# Fitting a Helical Binder to a Cyclophilin-like Surface

How can a small protein cover aromatic rings while also satisfying the hydroxyls, charges and backbone groups that lie among them? Burying a ring tends to be favorable, but a polar group stripped of its water needs a new partner. This is the problem posed by our target, a bacterial cyclophilin TM1367-like domain-containing protein.

Target sequence: MPTTVIIKTGALIIPAELNDSLSAKKLRTLLPLELSMSRWGDEYYGDCGIDVELSQEAREVMEVGELAVWPAGKALCIFFGPTPVSSGIEPRAVSPVNPVGKLTGHYDVMKKLGSSVHVRIEISK

Starting minibinder, 85 residues long: DREDVFERFVRRLRRKVERLLREHGLSPRQVRILVREGRFAKAMFEEVHKRGVSDEKFREAMGKIADYFIEELEERVEEWAAEDQ

All structures and binding changes here are computed predictions, not measurements.

The binder meets the site with its second and third helices. Each round edits the parent sequence, meaning the best design so far, and edits are carried forward only when predicted binding improves.

## Round 1

Hypothetically, would alanine in place of Val48, with phenylalanine in place of Tyr68, make this binder worse or better?

Result: Worse, by prediction.

The binder's Tyr68, on the third helix, hydrogen bonds to the backbone of target Arg39 and Gly41. Phenylalanine keeps most of the ring's packing but has no hydroxyl to make those bonds. That loss is the likely cause, although Ala48, which grazes target Val94 just as valine does, may contribute.

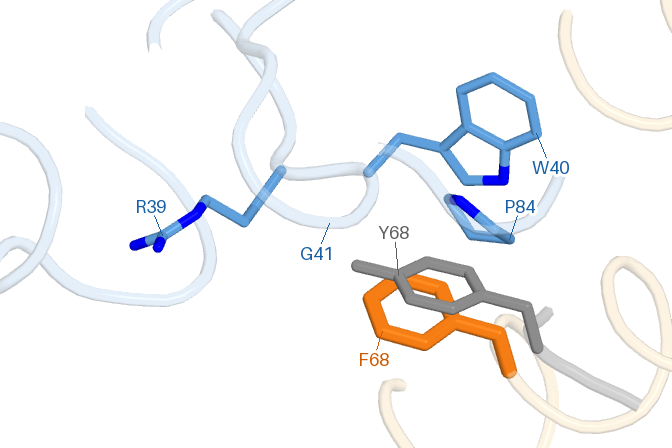
Phenylalanine (orange) in place of Tyr68 (gray), with target Arg39, Trp40, Gly41 and Pro84 in blue. Dashes in these pictures mark polar contacts in a single prediction; the text goes by what most predictions agree on, which may be fewer bonds.

## Round 2

If the binder carried tyrosine in place of Ile33, would its binding get stronger?

Result: No, it is predicted to weaken.

Ile33, on the binder's second helix, has no lasting contact with the target, and tyrosine only brushes target Ser38. Elsewhere, binder Tyr68 gains a hydrogen bond to the backbone of target Trp40, while binder Arg76 loses its bond to target Ser115. This trade does not clearly explain the decline.

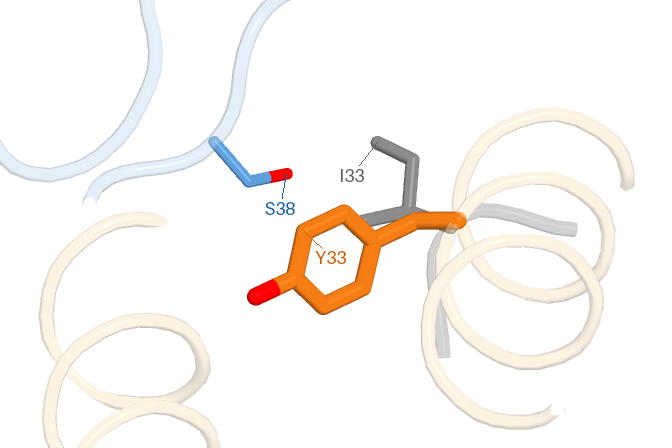
Tyrosine in place of Ile33, with target Ser38.

## Round 3

Can you tell me whether alanine in place of Glu79 improves affinity?

Result: No, predicted affinity is steady.

The binder's Glu79, on the third helix, only skims target Ser115, so alanine gives up little. Binder Arg76 again loses its backbone bond to that serine, which suggests that the bond matters little.

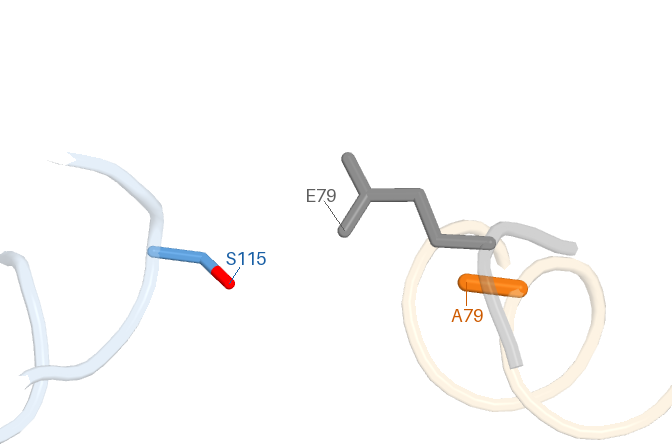
Alanine in place of Glu79, with target Ser115.

## Round 4

Would alanine in place of Glu47 make for a worse binder or a better one?

Result: Far worse, as modelled.

From the binder's second helix, Glu47 lies against target Trp70, Ala72 and Ser95 and hydrogen bonds to that serine. Glutamate offers both a carbon stem for packing and a polar tip for bonding. Alanine hardly reaches this surface, and losing both roles probably explains the large drop.

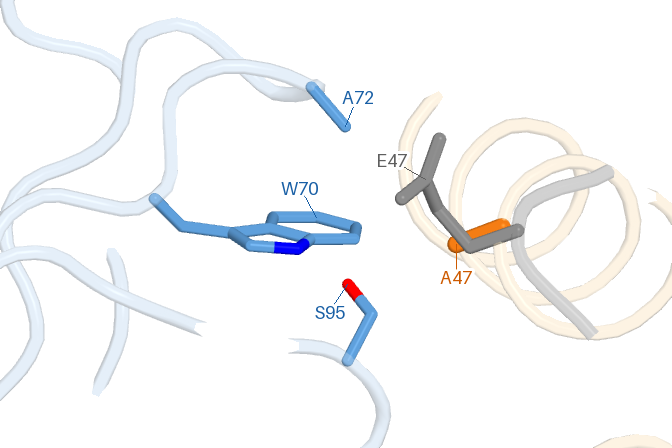
Alanine in place of Glu47, with target Trp70, Ala72 and Ser95.

## Round 5

With methionine in place of Arg51 and leucine in place of Phe69, would binding get stronger?

Result: No, it is expected to weaken instead.

Arg51, in a binder loop, forms a salt bridge with target Glu60 that uncharged methionine cannot make. Leu69 still rests on target Trp40, but its binder neighbor Tyr68 loses its hold on target Arg39. Either edit could be responsible.

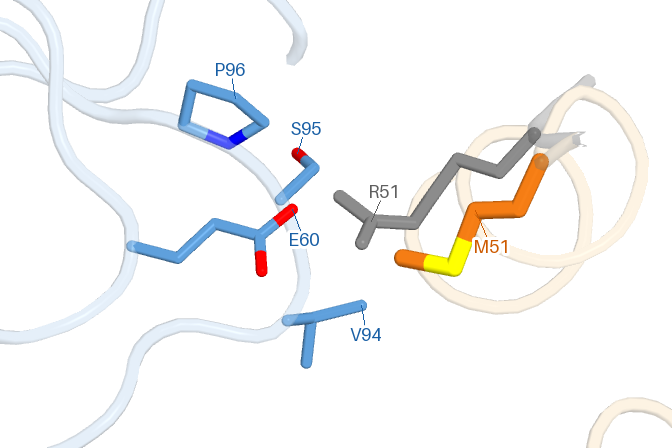
Methionine in place of Arg51, with target Glu60, Val94, Ser95 and Pro96.

## Round 6

Could you say whether lysine in place of Arg51, with leucine in place of Ala61, improves affinity?

Result: Yes, computed affinity improves.

Lysine preserves the salt bridge to target Glu60 and adds a hydrogen bond to the backbone of target Val94. On the third helix, leucine reaches target Val85, making a hydrophobic contact that alanine lacks. Both look useful, but their shares cannot be separated. Both enter the parent sequence.

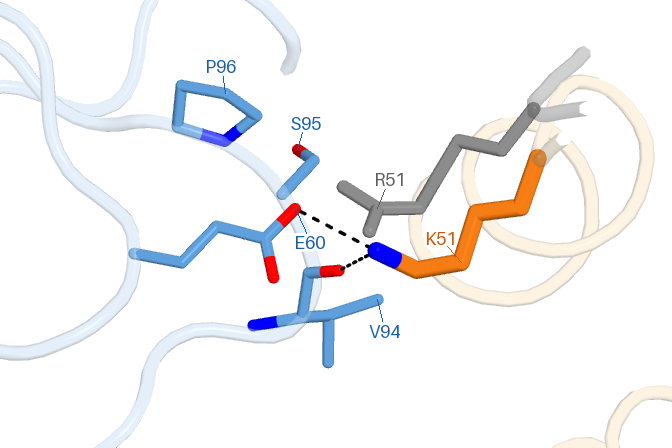
Lysine in place of Arg51, with target Glu60, Val94, Ser95 and Pro96.

## Round 7

Hypothetically, would tryptophan in place of the binder's Phe40 make binding worse or better?

Result: Better, by prediction.

This second-helix phenylalanine already covers target Tyr45, Asp47, Trp70, Gly73 and Ala75. The larger indole keeps those partners and extends to target Gly46, while binder Met44 gains contact with target Tyr45. A broader ring appears to fill this partly aromatic patch more completely. The edit is kept, so each chain now has its own Trp40.

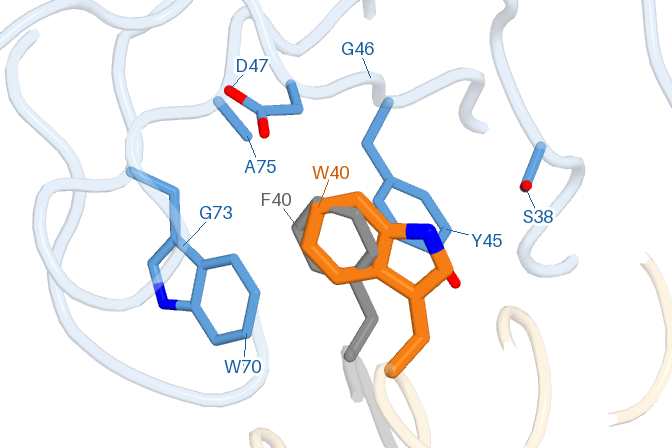
Tryptophan in place of Phe40, with target residues including Tyr45, Gly46, Asp47 and Trp70.

## Round 8

If the binder carried aspartate in place of Glu37 and leucine in place of Tyr68, would it bind more strongly?

Result: No, modelled binding weakens greatly.

Aspartate, a carbon shorter than glutamate, loses the hydrogen bond to target Ser38. Leucine keeps contact with target Trp40 but gives up target Pro84 and the backbone bonds to target Arg39 and Gly41. The binder's own Trp40 also loses part of its footprint, so the damage seems to spread beyond the edited positions.

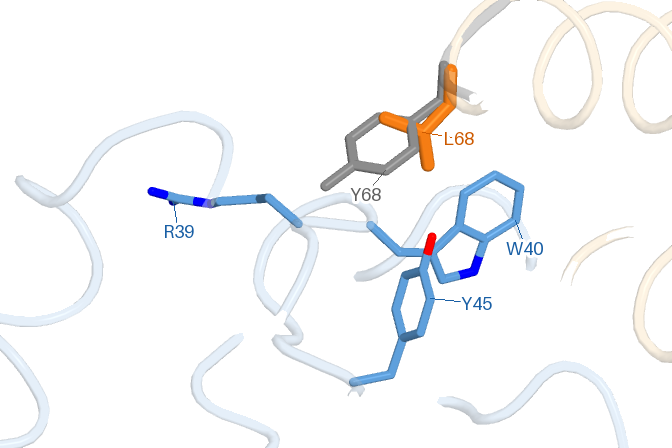
Leucine in place of Tyr68, with the old binder laid onto the new pose beside target Arg39, Trp40 and Tyr45.

## Round 9

Can anyone tell me whether glutamine in place of Glu75 improves affinity?

Result: No, computed affinity stays about level.

Neither side chain makes sustained contact with the target from this third-helix position, so the charge removed apparently contributes little.

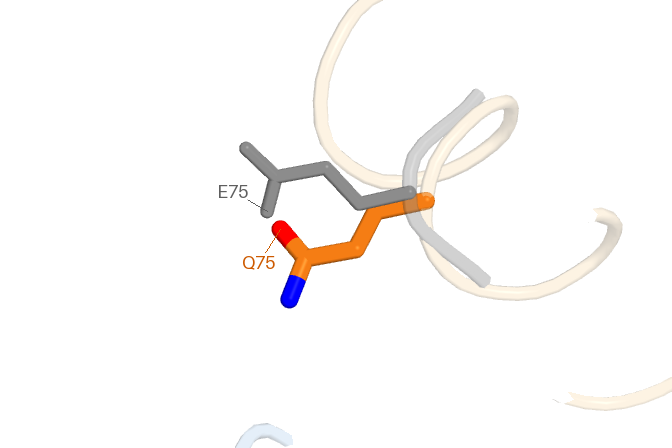
Glutamine in place of Glu75, with no target residue near enough to draw.

## Round 10

Would lysine in place of Arg36, with tyrosine in place of Arg76, leave binding worse or better?

Result: Neither, according to the prediction.

On the second helix, lysine gives up a faint contact with target Ser36 and Ser38. On the third, tyrosine settles against target Ser115 and Ser116, which arginine only grazes in this parent sequence. The effects may be small, or they may cancel.

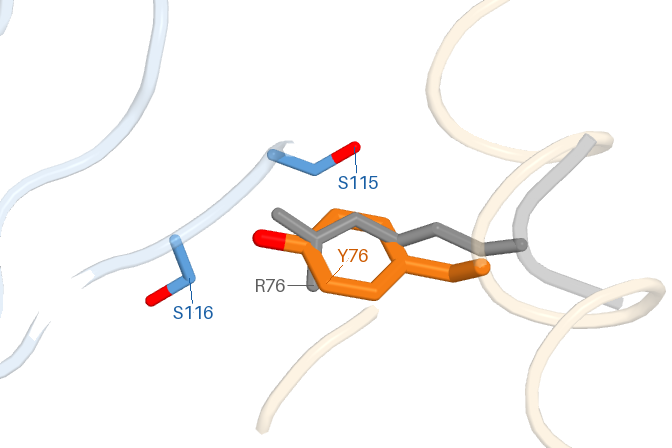
Tyrosine in place of Arg76, with target Ser115 and Ser116.

## Round 11

Suppose the binder carries isoleucine in place of Met44 and histidine in place of Lys51: does binding strengthen?

Result: No, it is predicted to be much weaker.

The binder's flexible Met44 spans target Trp40, Tyr45, Trp70 and Val94, whereas the shorter, branched isoleucine misses Tyr45 and Trp70. Histidine leans on target Ser95 and Pro96 but forfeits lysine's salt bridge and backbone bond. Lost reach and lost charge are both plausible causes.

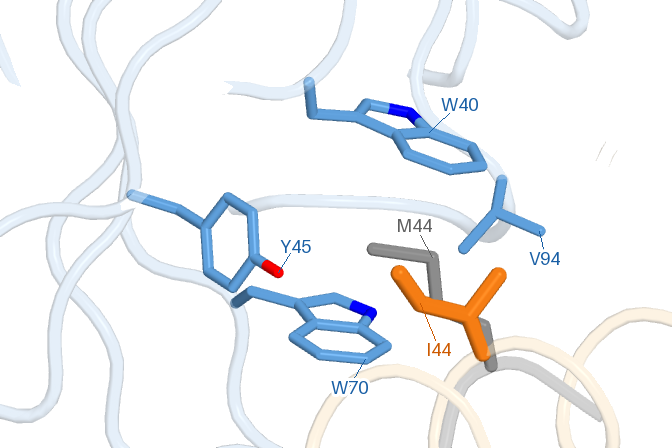
Isoleucine in place of Met44, with target Trp40, Tyr45, Trp70 and Val94.

## Round 12

Would you say that lysine in place of Leu61, with tyrosine in place of Ile65, improves affinity?

Result: No, predicted affinity drops sharply.

In the parent sequence, Leu61 meets target Val85 and Ile65 meets target Trp40. The edited binder cannot be placed reliably on the target, so its contacts are unknown. A charge and a bulky ring may simply be too much for this hydrophobic patch.

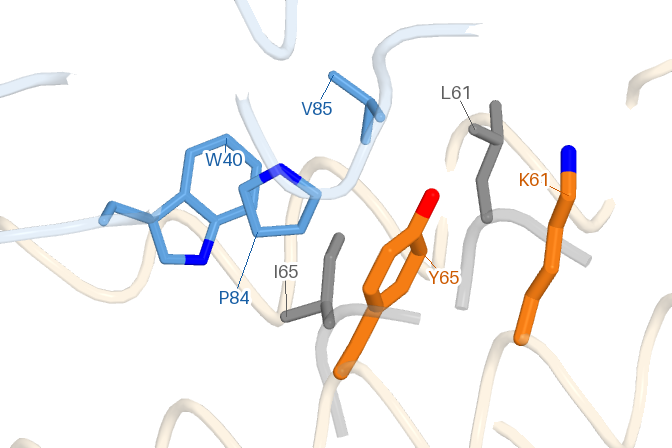
Tyrosine in place of Ile65 and lysine in place of Leu61, with target Trp40, Pro84 and Val85.

## Round 13

Hypothetically, would tyrosine in place of Glu47 and arginine in place of Lys64 make this binder worse or better?

Result: Far worse, as computed.

Tyrosine hydrogen bonds to target Glu60, and arginine, on the third helix, to the backbone of target Pro84 and Ser86. However, binder position 47 gives up target Trp70, Ala72 and the bond to Ser95, and binder Lys51 loses its bond to target Val94. The new hydrogen bonds apparently cannot repay what is displaced.

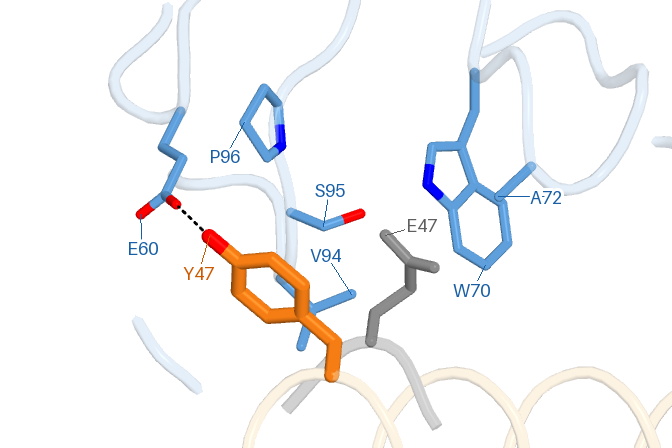
Tyrosine in place of Glu47, with target residues including Glu60, Trp70, Ala72 and Ser95.

## Round 14

If the binder carried tyrosine in place of Ile33 and alanine in place of Glu83, would its binding get stronger?

Result: Yes, it is predicted to strengthen.

Tyrosine now lightly touches target Ser115 and Ser116, while position 83, near the end of the binder's third helix, has no regular partner before or after. These contacts do not explain the gain. The same tyrosine fares worse in round 2, so the difference may lie in Ala83 or in the changed parent sequence. Both edits are carried forward.

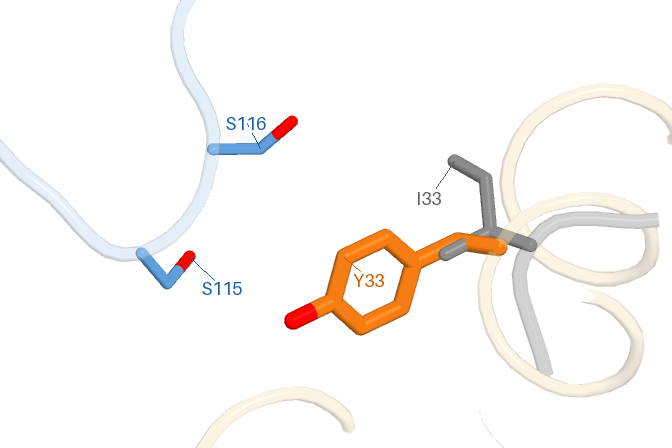
Tyrosine in place of Ile33, with target Ser115 and Ser116.

## Round 15

Could you tell me whether leucine in place of Ala43 improves affinity?

Result: No, modelled affinity is about the same.

From the second helix, alanine skims target Trp70. Leucine also approaches target Ala72 and Gly73, but the contacts remain glancing, so the extra bulk probably buries little.

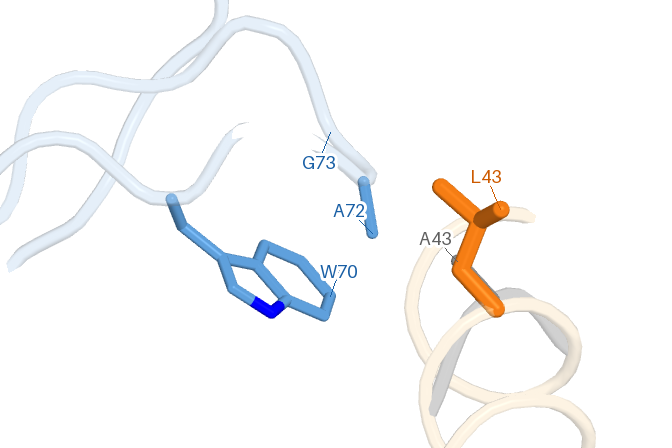
Leucine in place of Ala43, with target Trp70, Ala72 and Gly73.

## Round 16

Would leucine in place of Ala43, now with phenylalanine in place of Met62, make binding worse or better?

Result: Worse, by prediction.

Leucine makes the same light contacts as it does alone, where it is neutral, so suspicion falls on Phe62 or the combination. Neither side chain at this third-helix position engages the target. The rigid ring might disturb the binder's own packing, although the contacts do not show this.

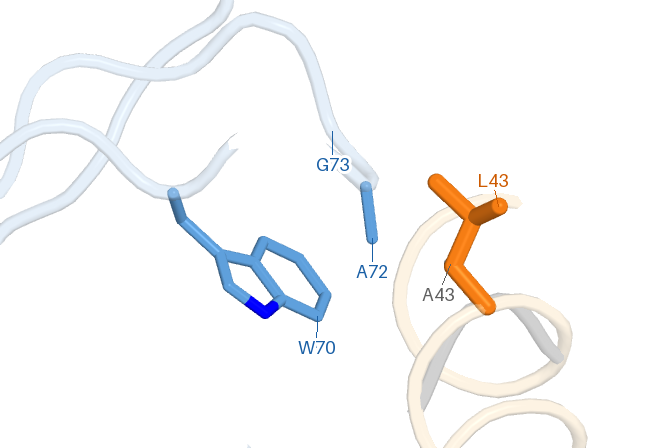
Leucine in place of Ala43, beside target Trp70, Ala72 and Gly73.

## Round 17

With aspartate in place of Gln30, would the binder hold the target more tightly?

Result: No, its hold is expected to weaken.

Neither residue keeps contact with the target, so the interface offers no explanation. Position 30 lies in the binder's second helix, where a new charge or aspartate's lower helix propensity could matter.

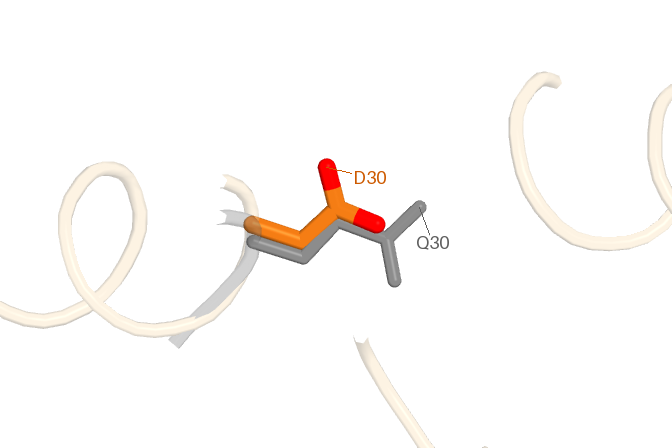
Aspartate in place of Gln30, with no target residue close enough to show.

## Round 18

Can you tell me whether valine in place of Lys16, with arginine in place of Lys64, improves affinity?

Result: No, computed affinity drops.

The binder's Lys64 only brushes target Pro84, Val85 and Ser86, whereas arginine hydrogen bonds to that serine's backbone. Position 16, on the binder's first helix, stays out of the interface, and valine may suit that helix poorly. Since Arg64 is never tested alone, the cause remains open.

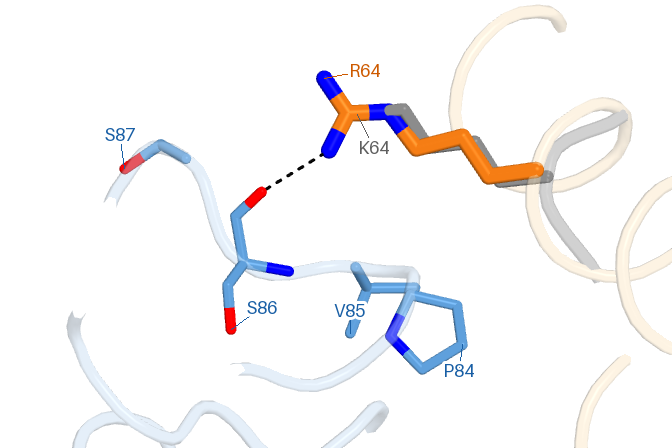
Arginine in place of Lys64, with target Pro84, Val85, Ser86 and Ser87.

## What does this target want?

The best design comes from round 14 and is predicted to bind far better than the start. It carries tyrosine in place of Ile33, tryptophan in place of Phe40, lysine in place of Arg51, leucine in place of Ala61 and alanine in place of Glu83.

Final sequence: DREDVFERFVRRLRRKVERLLREHGLSPRQVRYLVREGRWAKAMFEEVHKKGVSDEKFRELMGKIADYFIEELEERVEEWAAADQ

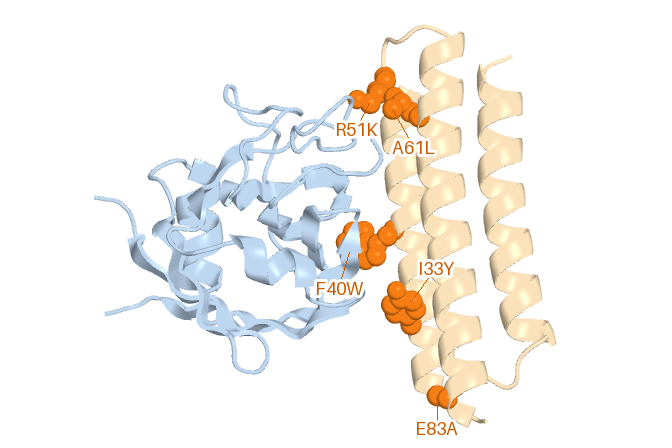
The final complex, with the target pale blue, the binder pale orange and the side chains that differ from the start as orange spheres.

The predictions favor a hydrophobic center. On the binder's second helix, that means a broad tryptophan at position 40 over target Tyr45 and Trp70, and a flexible methionine at 44 reaching among the target's rings. On the third helix, it means leucine at 61 against target Val85, with isoleucine at 65 and phenylalanine at 69 against target Trp40.

Around that center, they favor polar groups with enough reach. The binder's Glu47 bonds to target Ser95, its Lys51 to target Glu60 and the Val94 backbone, and its Tyr68 to the backbone of target Arg39 and Gly41. Binder Glu37 and Arg36 meet target Ser38, though the arginine appears replaceable. Single edits support the choices at 40 and 47, while the others rest on paired edits and contacts.

The predictions argue against trimming Glu47 and, less directly, against removing the hydroxyl at binder position 68 or the positive charge at 51, shortening 37 or 44, or bringing charge and bulk to 61 and 65. Binder positions 43, 75 and 79 tolerate the single edits tried, but a position outside the interface is not automatically safe, and an added hydrogen bond is no guarantee of better predicted binding.